# Swapping residues on a nanobody against a PemK/MazF family toxin

The target is a PemK/MazF family toxin from a type II toxin-antitoxin system of Pseudomonadaceae, though the sequence may cover only one domain.

Target sequence: MPLPFYPPPGQIVVCDFEGMKAPEIVKRRPAIVISPKLRGRKGLCTVVPISTTEPHREMEHHFRLRIEPALPNPYGAQDVWVKCDMVYTVCFERLNLPWGKDGSGKRQFVNQHVSADDLQAIQRCMLAALGFGELARYL

The site joins an N-terminal loop (P4, F5, Y6, P8, P9) to strand residues such as R107, Q108, F109 and N111. It also includes K37, L97 and H113 in loops, and A116 and L119 on a helix.

Starting nanobody: QVQLQESGGGLVQAGGSLRLSCAVSGITSNDYFVYWYRQAPGKQRELVAIIDADGDALYADSAKGRFTISRDNTKNTVYLQMDNLKPEDTAVYYCNALFRLVNYWGQGTQVTVSS

The two are predicted to dock like this:
Amino acid sequence: MPLPFYPPPGQIVVCDFEGMKAPEIVKRRPAIVISPKLRGRKGLCTVVPISTTEPHREMEHHFRLRIEPALPNPYGAQDVWVKCDMVYTVCFERLNLPWGKDGSGKRQFVNQHVSADDLQAIQRCMLAALGFGELARYL
Amino acid sequence: QVQLQESGGGLVQAGGSLRLSCAVSGITSNDYFVYWYRQAPGKQRELVAIIDADGDALYADSAKGRFTISRDNTKNTVYLQMDNLKPEDTAVYYCNALFRLVNYWGQGTQVTVSS
Repeated sequence: MPLPFYPPPGQIVVCDFEGMKAPEIVKRRPAIVISPKLRGRKGLCTVVPISTTEPHREMEHHFRLRIEPALPNPYGAQDVWVKCDMVYTVCFERLNLPWGKDGSGKRQFVNQHVSADDLQAIQRCMLAALGFGELARYL
Repeated sequence: QVQLQESGGGLVQAGGSLRLSCAVSGITSNDYFVYWYRQAPGKQRELVAIIDADGDALYADSAKGRFTISRDNTKNTVYLQMDNLKPEDTAVYYCNALFRLVNYWGQGTQVTVSS
């Protein structure tokens, strides 16, 4: 179900990347909204994806994030990596809130945001990944 | 300081209606999200509805078709109209506002639906 509104910066969403081409992300993954709503632009949101795969070595373009409390399965890993170099602008049809089922089998949406400190760190990581490392120090 | 105050809870028979209010003070703009949550005894808190600054709304499956979230920005108040209430809607209802990445919570209002 598409989101009916522009999610705020720091919102954790699930993004369906179906139709993109490997090595782009091509499957459904959690993602973090990184930009504010822009006046005059409708139905588009900019996100960075979350990976549960630990990299073989530490990378400047990845940010280690702890998600607390855990998202519902299958996204329940709490120690995750934000791929700050993979900046996607997607339509709202690709976005949903994370959800799990309650005891009666009904869908329960999860409304969860990263902390302000984590959002700032992700933004700094993204600036560095895009070649704007000098600007990141002013955050 | 930002404060949220819920009102409108109470006891109602199944099939009845209630209107909850969430009065928001300490924010001079209307640029914030408001959420209704509920928590029944022994259960986890669950999201009921979301409304953004422009009045666009998302509903939990349990609320869709029966509940309506709305806002009056001239009064800085958000409403949850609850129709066709069922005993399983019995819970403490909380409003929550997100402003500049900080969550603010009300104290909750009890809704009890008798069969």

Numbering runs sequentially along each chain, without an antibody scheme. All structures and outcomes here are computed predictions, not laboratory measurements. Each step modifies the baseline, the best design so far, and is compared with it.

## Around the target's N-terminal loop

The first step is F33R/L98R. The nanobody's F33, in CDR1, rests on target F5 and P8, while L98, in CDR3, lies against P8 and H113. The pair is computed to be unfavorable and is dropped. R33 keeps P8 and hydrogen-bonds to the Y6 backbone, and R98 touches and hydrogen-bonds to H113. The new bonds may not repay the nonpolar contact lost, though neither swap can be blamed individually.

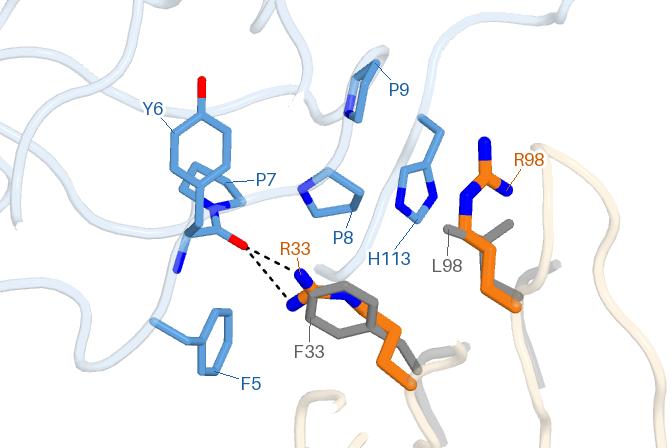
F33R/L98R near target F5, Y6, P8 and H113, with old side chains in gray, new ones in orange and target residues in blue. Only one of the repeated predictions is pictured each time, with dashes for its possible hydrogen bonds; the text counts only contacts that most of the models share.

Next comes D56G/Y59L, in CDR2. D56 only grazes target P4 and F5, and Y59 only grazes F109. The variant scores above the baseline and replaces it. G56 and L59 remain just as peripheral, but the nanobody's F33 now reaches target Y6, and its D52 hydrogen-bonds to the Y6 backbone. The benefit may be indirect, with a flexible glycine letting the loop settle, although L59 could also contribute.

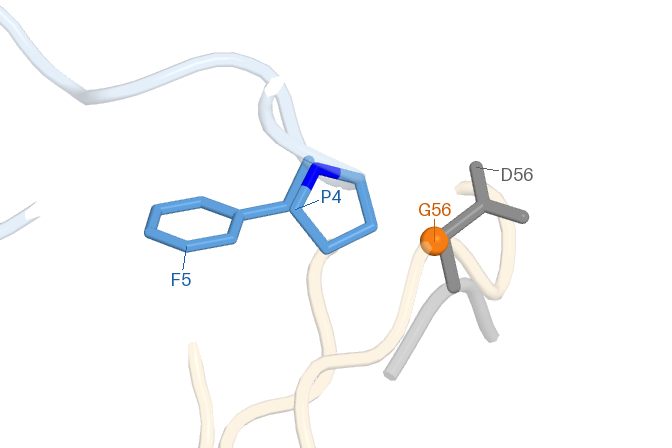
D56G beside target P4 and F5.

I50K/G56L alters two CDR2 positions: I50, which presses against target F5, and G56, at the fringe of P4 and F5. The result scores far below the baseline. The model finds no reliable placement for the nanobody, so there are no new contacts to read. A charge forced against the F5 ring is a plausible cause, but this pair cannot separate it from the added bulk at 56.

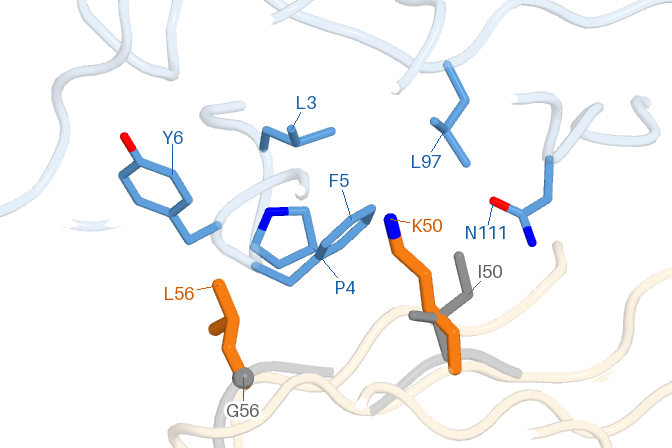
I50K/G56L laid onto the earlier design's pose, near target P4, F5, L97 and N111.

G56R puts a long, charged side chain where the glycine skims target P4 and F5. It scores about level with the baseline, which stays. R56 comes near the like charge of target K37, and both F33 and D52 lose their contacts with Y6. These changes look costly, and they do not explain the even result.

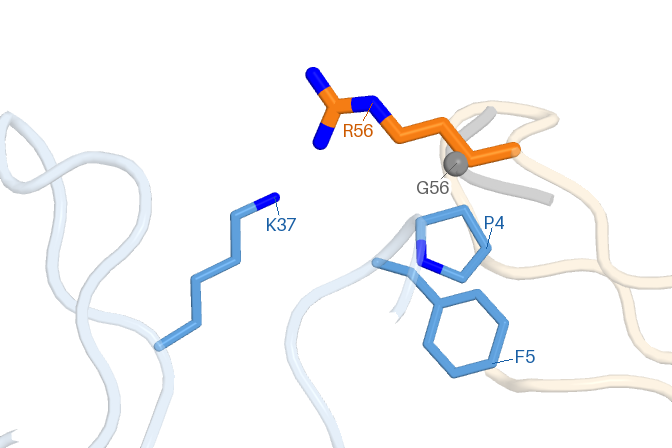
G56R with target P4, F5 and K37.

In F33T/D52E, the outgoing F33 covers target F5, Y6 and P8, while D52 touches F5 and bonds to the Y6 backbone. This step is computed to be strongly unfavorable, and no dependable pose emerges. Threonine offers less surface than phenylalanine, and glutamate's extra carbon may carry its carboxylate past the backbone partner. Either change, or both, could be responsible.

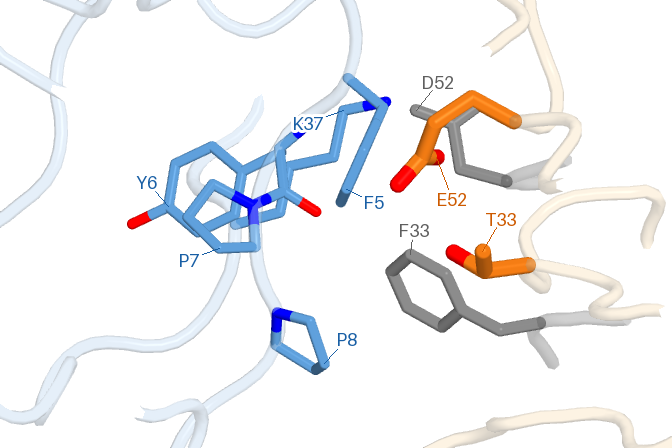
D52E and F33T near target F5, Y6, P8 and K37.

L58K changes the CDR2 leucine that nestles among target P4, F5 and F109. It falls far below the baseline. Yet K58 retains those neighbors, adds L97 and hydrogen-bonds to N96, while the nanobody's L47 picks up F109. The likely cost is burying a charged amine among nonpolar groups, where one hydrogen bond poorly replaces the surrounding water. More contacts need not mean a better interface.

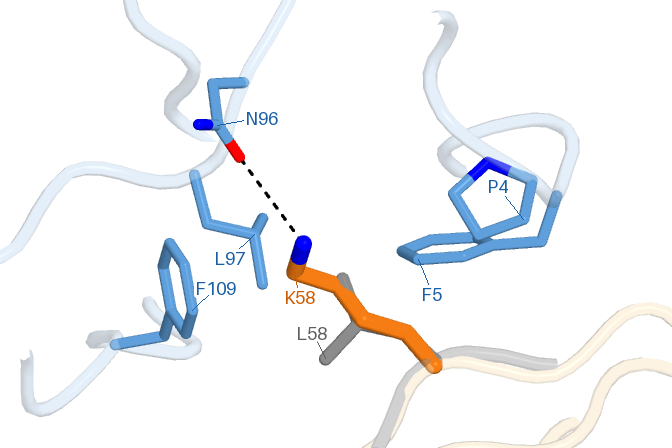
L58K among target P4, F5, N96, L97 and F109.

## CDR3, the helix and target H113

L101K replaces a CDR3 leucine that leans on A116 and L119 of the target's helix. The swap is computed to be roughly neutral and is not kept. K101 holds on to L119 but loses A116. This position is probably exposed enough for lysine's hydrocarbon stem to lie on the helix while its charge stays in water, unlike at 58.

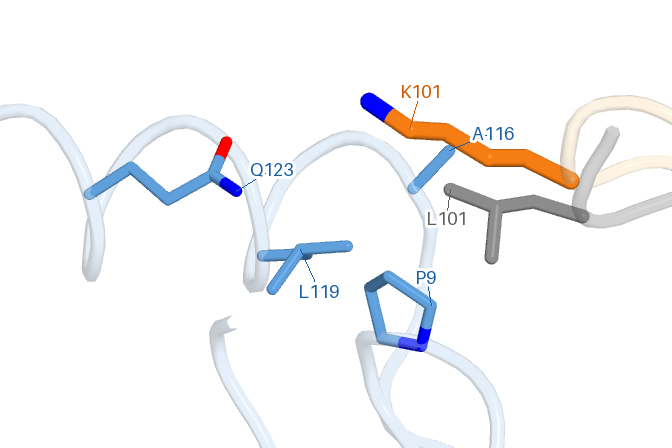
L101K beside target A116 and L119.

N103H, also in CDR3, changes an asparagine that has no consistent contact with the target. It is computed to be favorable, and H103 joins the baseline. The new ring sits against target H113. The nanobody's Y35 also gains packing and a hydrogen bond there, while L98 loses its contact with H113. A flat, polar imidazole seems a good partner for the target's histidine, and may help arrange the neighboring side chains around it.

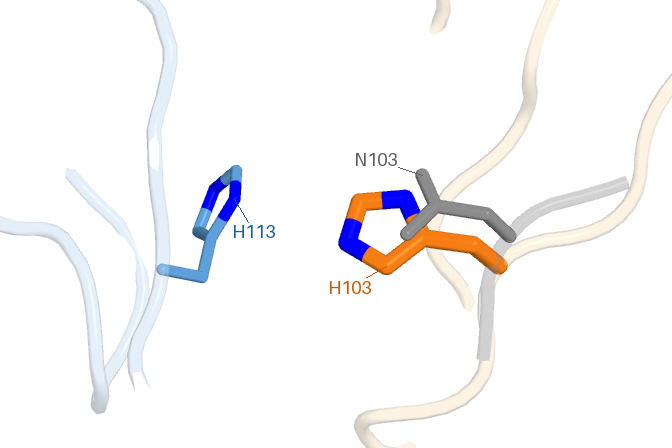
N103H next to target H113.

## CDR2 along target P4 and F5

G56S adds a small polar side chain where the glycine lightly brushes target P4 and F5. The variant scores below the baseline. S56 makes no firmer contact, and the nanobody's F33 shifts from Y6 to F5. Two hydrogen bonds disappear, from D52 to the Y6 backbone and between the backbones of nanobody A57 and target P4. Glycine may permit a local loop shape that serine disturbs, though the arginine result shows that a side chain here is not always costly.

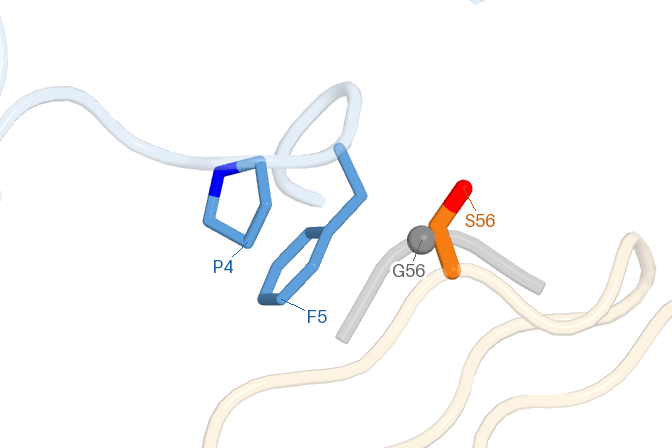
G56S beside target P4 and F5.

I50R/D52F replaces two nanobody residues that lie on target F5, with D52 also bonding to the Y6 backbone. The combination is computed to be very unfavorable, leaving the model without a trustworthy pose. Arginine brings charge to a nonpolar contact, and phenylalanine cannot make aspartate's hydrogen bond. Both are also larger than the residues they replace, so crowding is possible, but their effects cannot be separated.

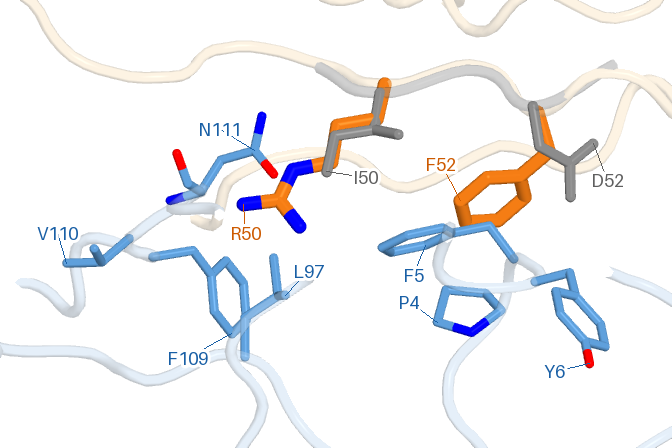
I50R/D52F laid onto the earlier design's pose, near target F5, Y6, F109 and N111.

With G56P, the glycine at the edge of target P4 and F5 becomes the most constrained residue. The design lands far below the baseline. P56 still hardly meets the target, F33 trades Y6 for F5, and D52 loses its bond to Y6. Around target H113, Y35 loses packing while L98 gains it and H103 adds a hydrogen bond. Proline's ring restricts the backbone and removes its amide hydrogen, which probably suits this turn badly.

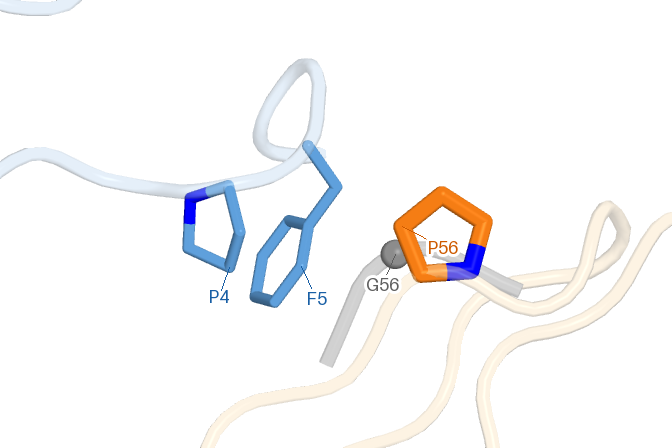
G56P beside target P4 and F5.

I50K is now tried alone, removing the isoleucine's contact with target F5. It scores far below the baseline, with no convincing bound arrangement. Lysine at 50 is thus enough for a large loss, so the earlier I50K/G56L result needs no contribution from L56 to explain it. Together with the arginine-containing variant, this suggests that the surface against F5 needs to stay nonpolar.

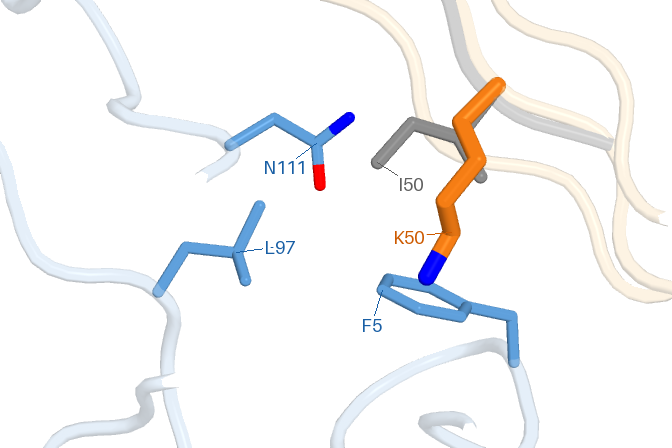
I50K laid onto the earlier design's pose, near target F5, L97 and N111.

G56Y places an aromatic ring where the glycine just reaches target P4 and F5. The swap is computed to be unfavorable. Y56 finds no substantial packing, and as with serine, the D52 bond to target Y6 and the A57 bond to target P4 are lost. F33 moves from Y6 to F5, and L98 regains H113. Loop shape again seems a likelier cause than size, since small serine also costs and long arginine does not.

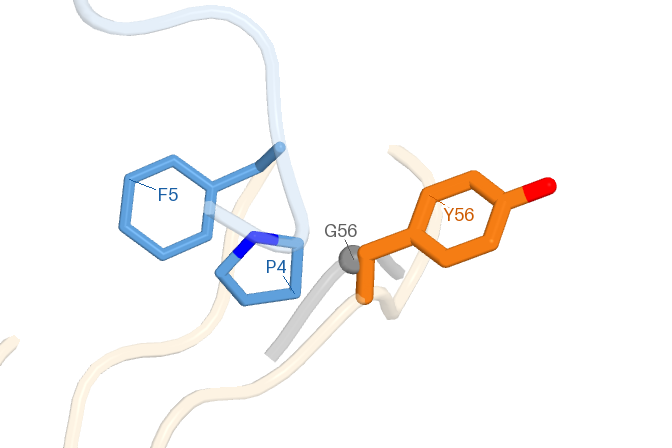
G56Y beside target P4 and F5.

## From target K37 to H113 and F109

F33P/A53D pairs a swap in CDR1, where F33 now lies on target Y6 and P8, with one in CDR2, where A53 has no lasting contact. It scores above the baseline, and both swaps are carried forward. P33 only skims P8, but D53 forms a salt bridge with target K37, already a partner of the nanobody's D54. L98 also regains H113. The second carboxylate at K37 is an appealing explanation, although proline could help by stiffening CDR1, and neither swap is tested alone. The aromatic ring at 33 is evidently dispensable in this setting.

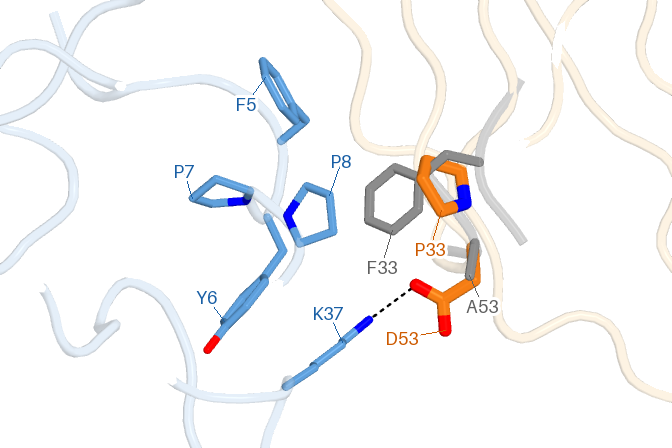
F33P/A53D near target Y6, P8 and K37.

In L59F/L98R, the outgoing L59 has only a glancing contact with target F109, whereas L98 sits against P8 and H113. The pair is computed to be unfavorable. F59 remains marginal, and R98 keeps H113 but exchanges packing on P8 for a hydrogen bond to the P9 backbone. Both variants carrying R98 lose that packing and fall below their baselines. This suggests that leucine suits the spot better, though each has a second swap.

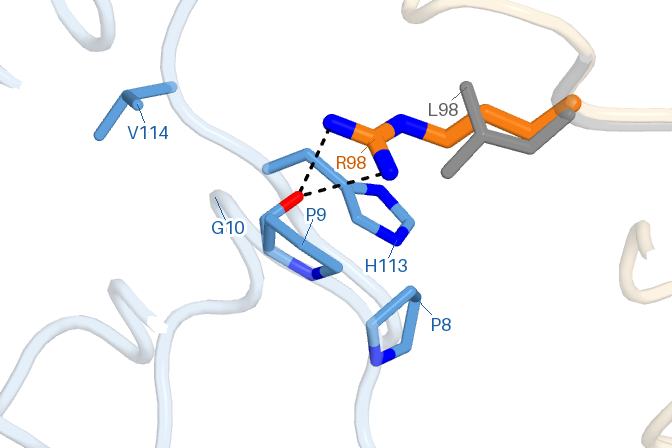
L98R near target P8, P9 and H113.

Y35V shortens a CDR1 tyrosine that contacts target N111 and H113 and hydrogen-bonds to the latter. It scores below the baseline. V35 scarcely reaches N111 and loses H113 altogether, while L58 picks up target L97. Valine probably costs because it has neither the ring to span these residues nor the hydroxyl to bond with the histidine.

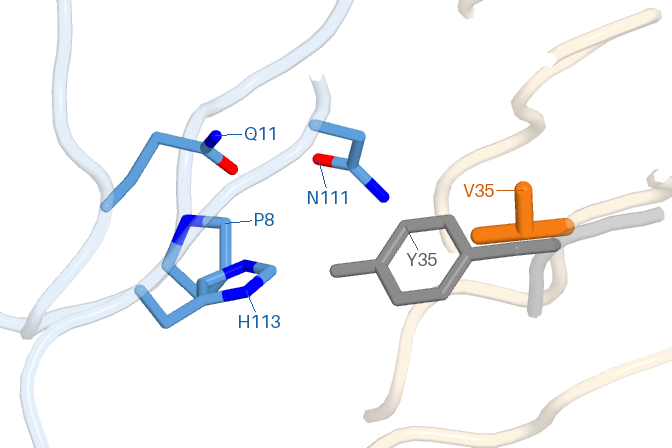
Y35V near target N111 and H113.

L58F enlarges the leucine lying among target P4, F5 and F109. The computed result is about even, so the baseline keeps L58. F58 preserves those contacts and extends to target L97. Lysine reaches the same residues at a large cost, which suggests that nonpolar character matters more here than added reach.

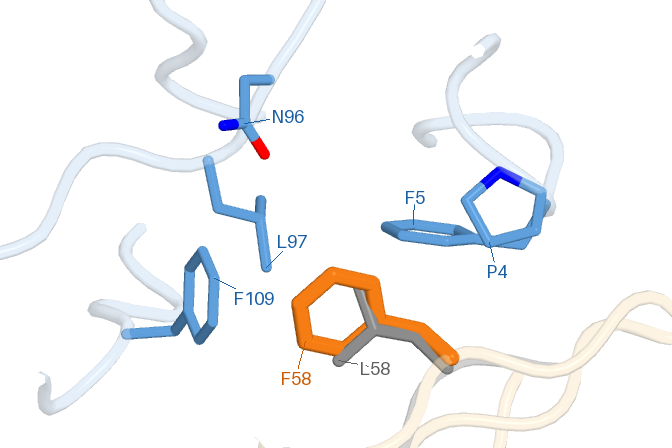
L58F among target P4, F5, L97 and F109.

## What this target wants from a binder

The best design carries F33P/A53D/D56G/Y59L/N103H. It scores far above the starting nanobody, and its interface is predicted with confidence.

Best design: QVQLQESGGGLVQAGGSLRLSCAVSGITSNDYPVYWYRQAPGKQRELVAIIDDDGGALLADSAKGRFTISRDNTKNTVYLQMDNLKPEDTAVYYCNALFRLVHYWGQGTQVTVSS

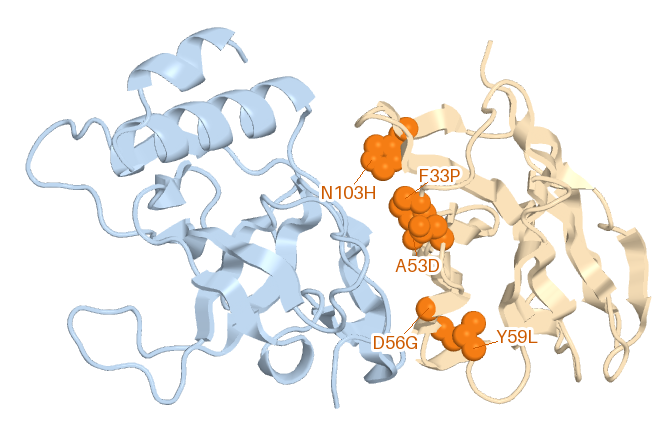
The whole final complex, with the target in pale blue, the nanobody in pale orange and side chains that differ from the start as orange spheres.

The predictions favor a nonpolar core around target F5, supplied by the nanobody's I50 and by leucine or phenylalanine at 58, which also covers P4 and F109. Lysine at either position brings a large predicted loss. Nearby, the favored design hydrogen-bonds to the target's backbone, through D52 to Y6 and A57 to P4. Both variants that replace D52 fare very poorly, though always with another swap. Glycine is the safest choice at 56, where arginine is tolerated but serine, tyrosine and especially proline are best avoided.

Around target H113, the predictions favor rings that can also hydrogen-bond, namely the nanobody's Y35 and H103, with leucine rather than arginine the tentative choice at 98. Target K37 is met by the acidic pair D53 and D54, with the benefit of D53 seen only alongside P33. Position 101, on the helix, accepts leucine or lysine.

The nanobody's framework also contributes, with Y37 and L47 at target N111, E46 at Q108 and D61 at R107, but these positions are untested. Overall, the predictions favor keeping charge off the F5 patch, pairing it with an opposite charge at the rim, and preserving the shape of CDR2.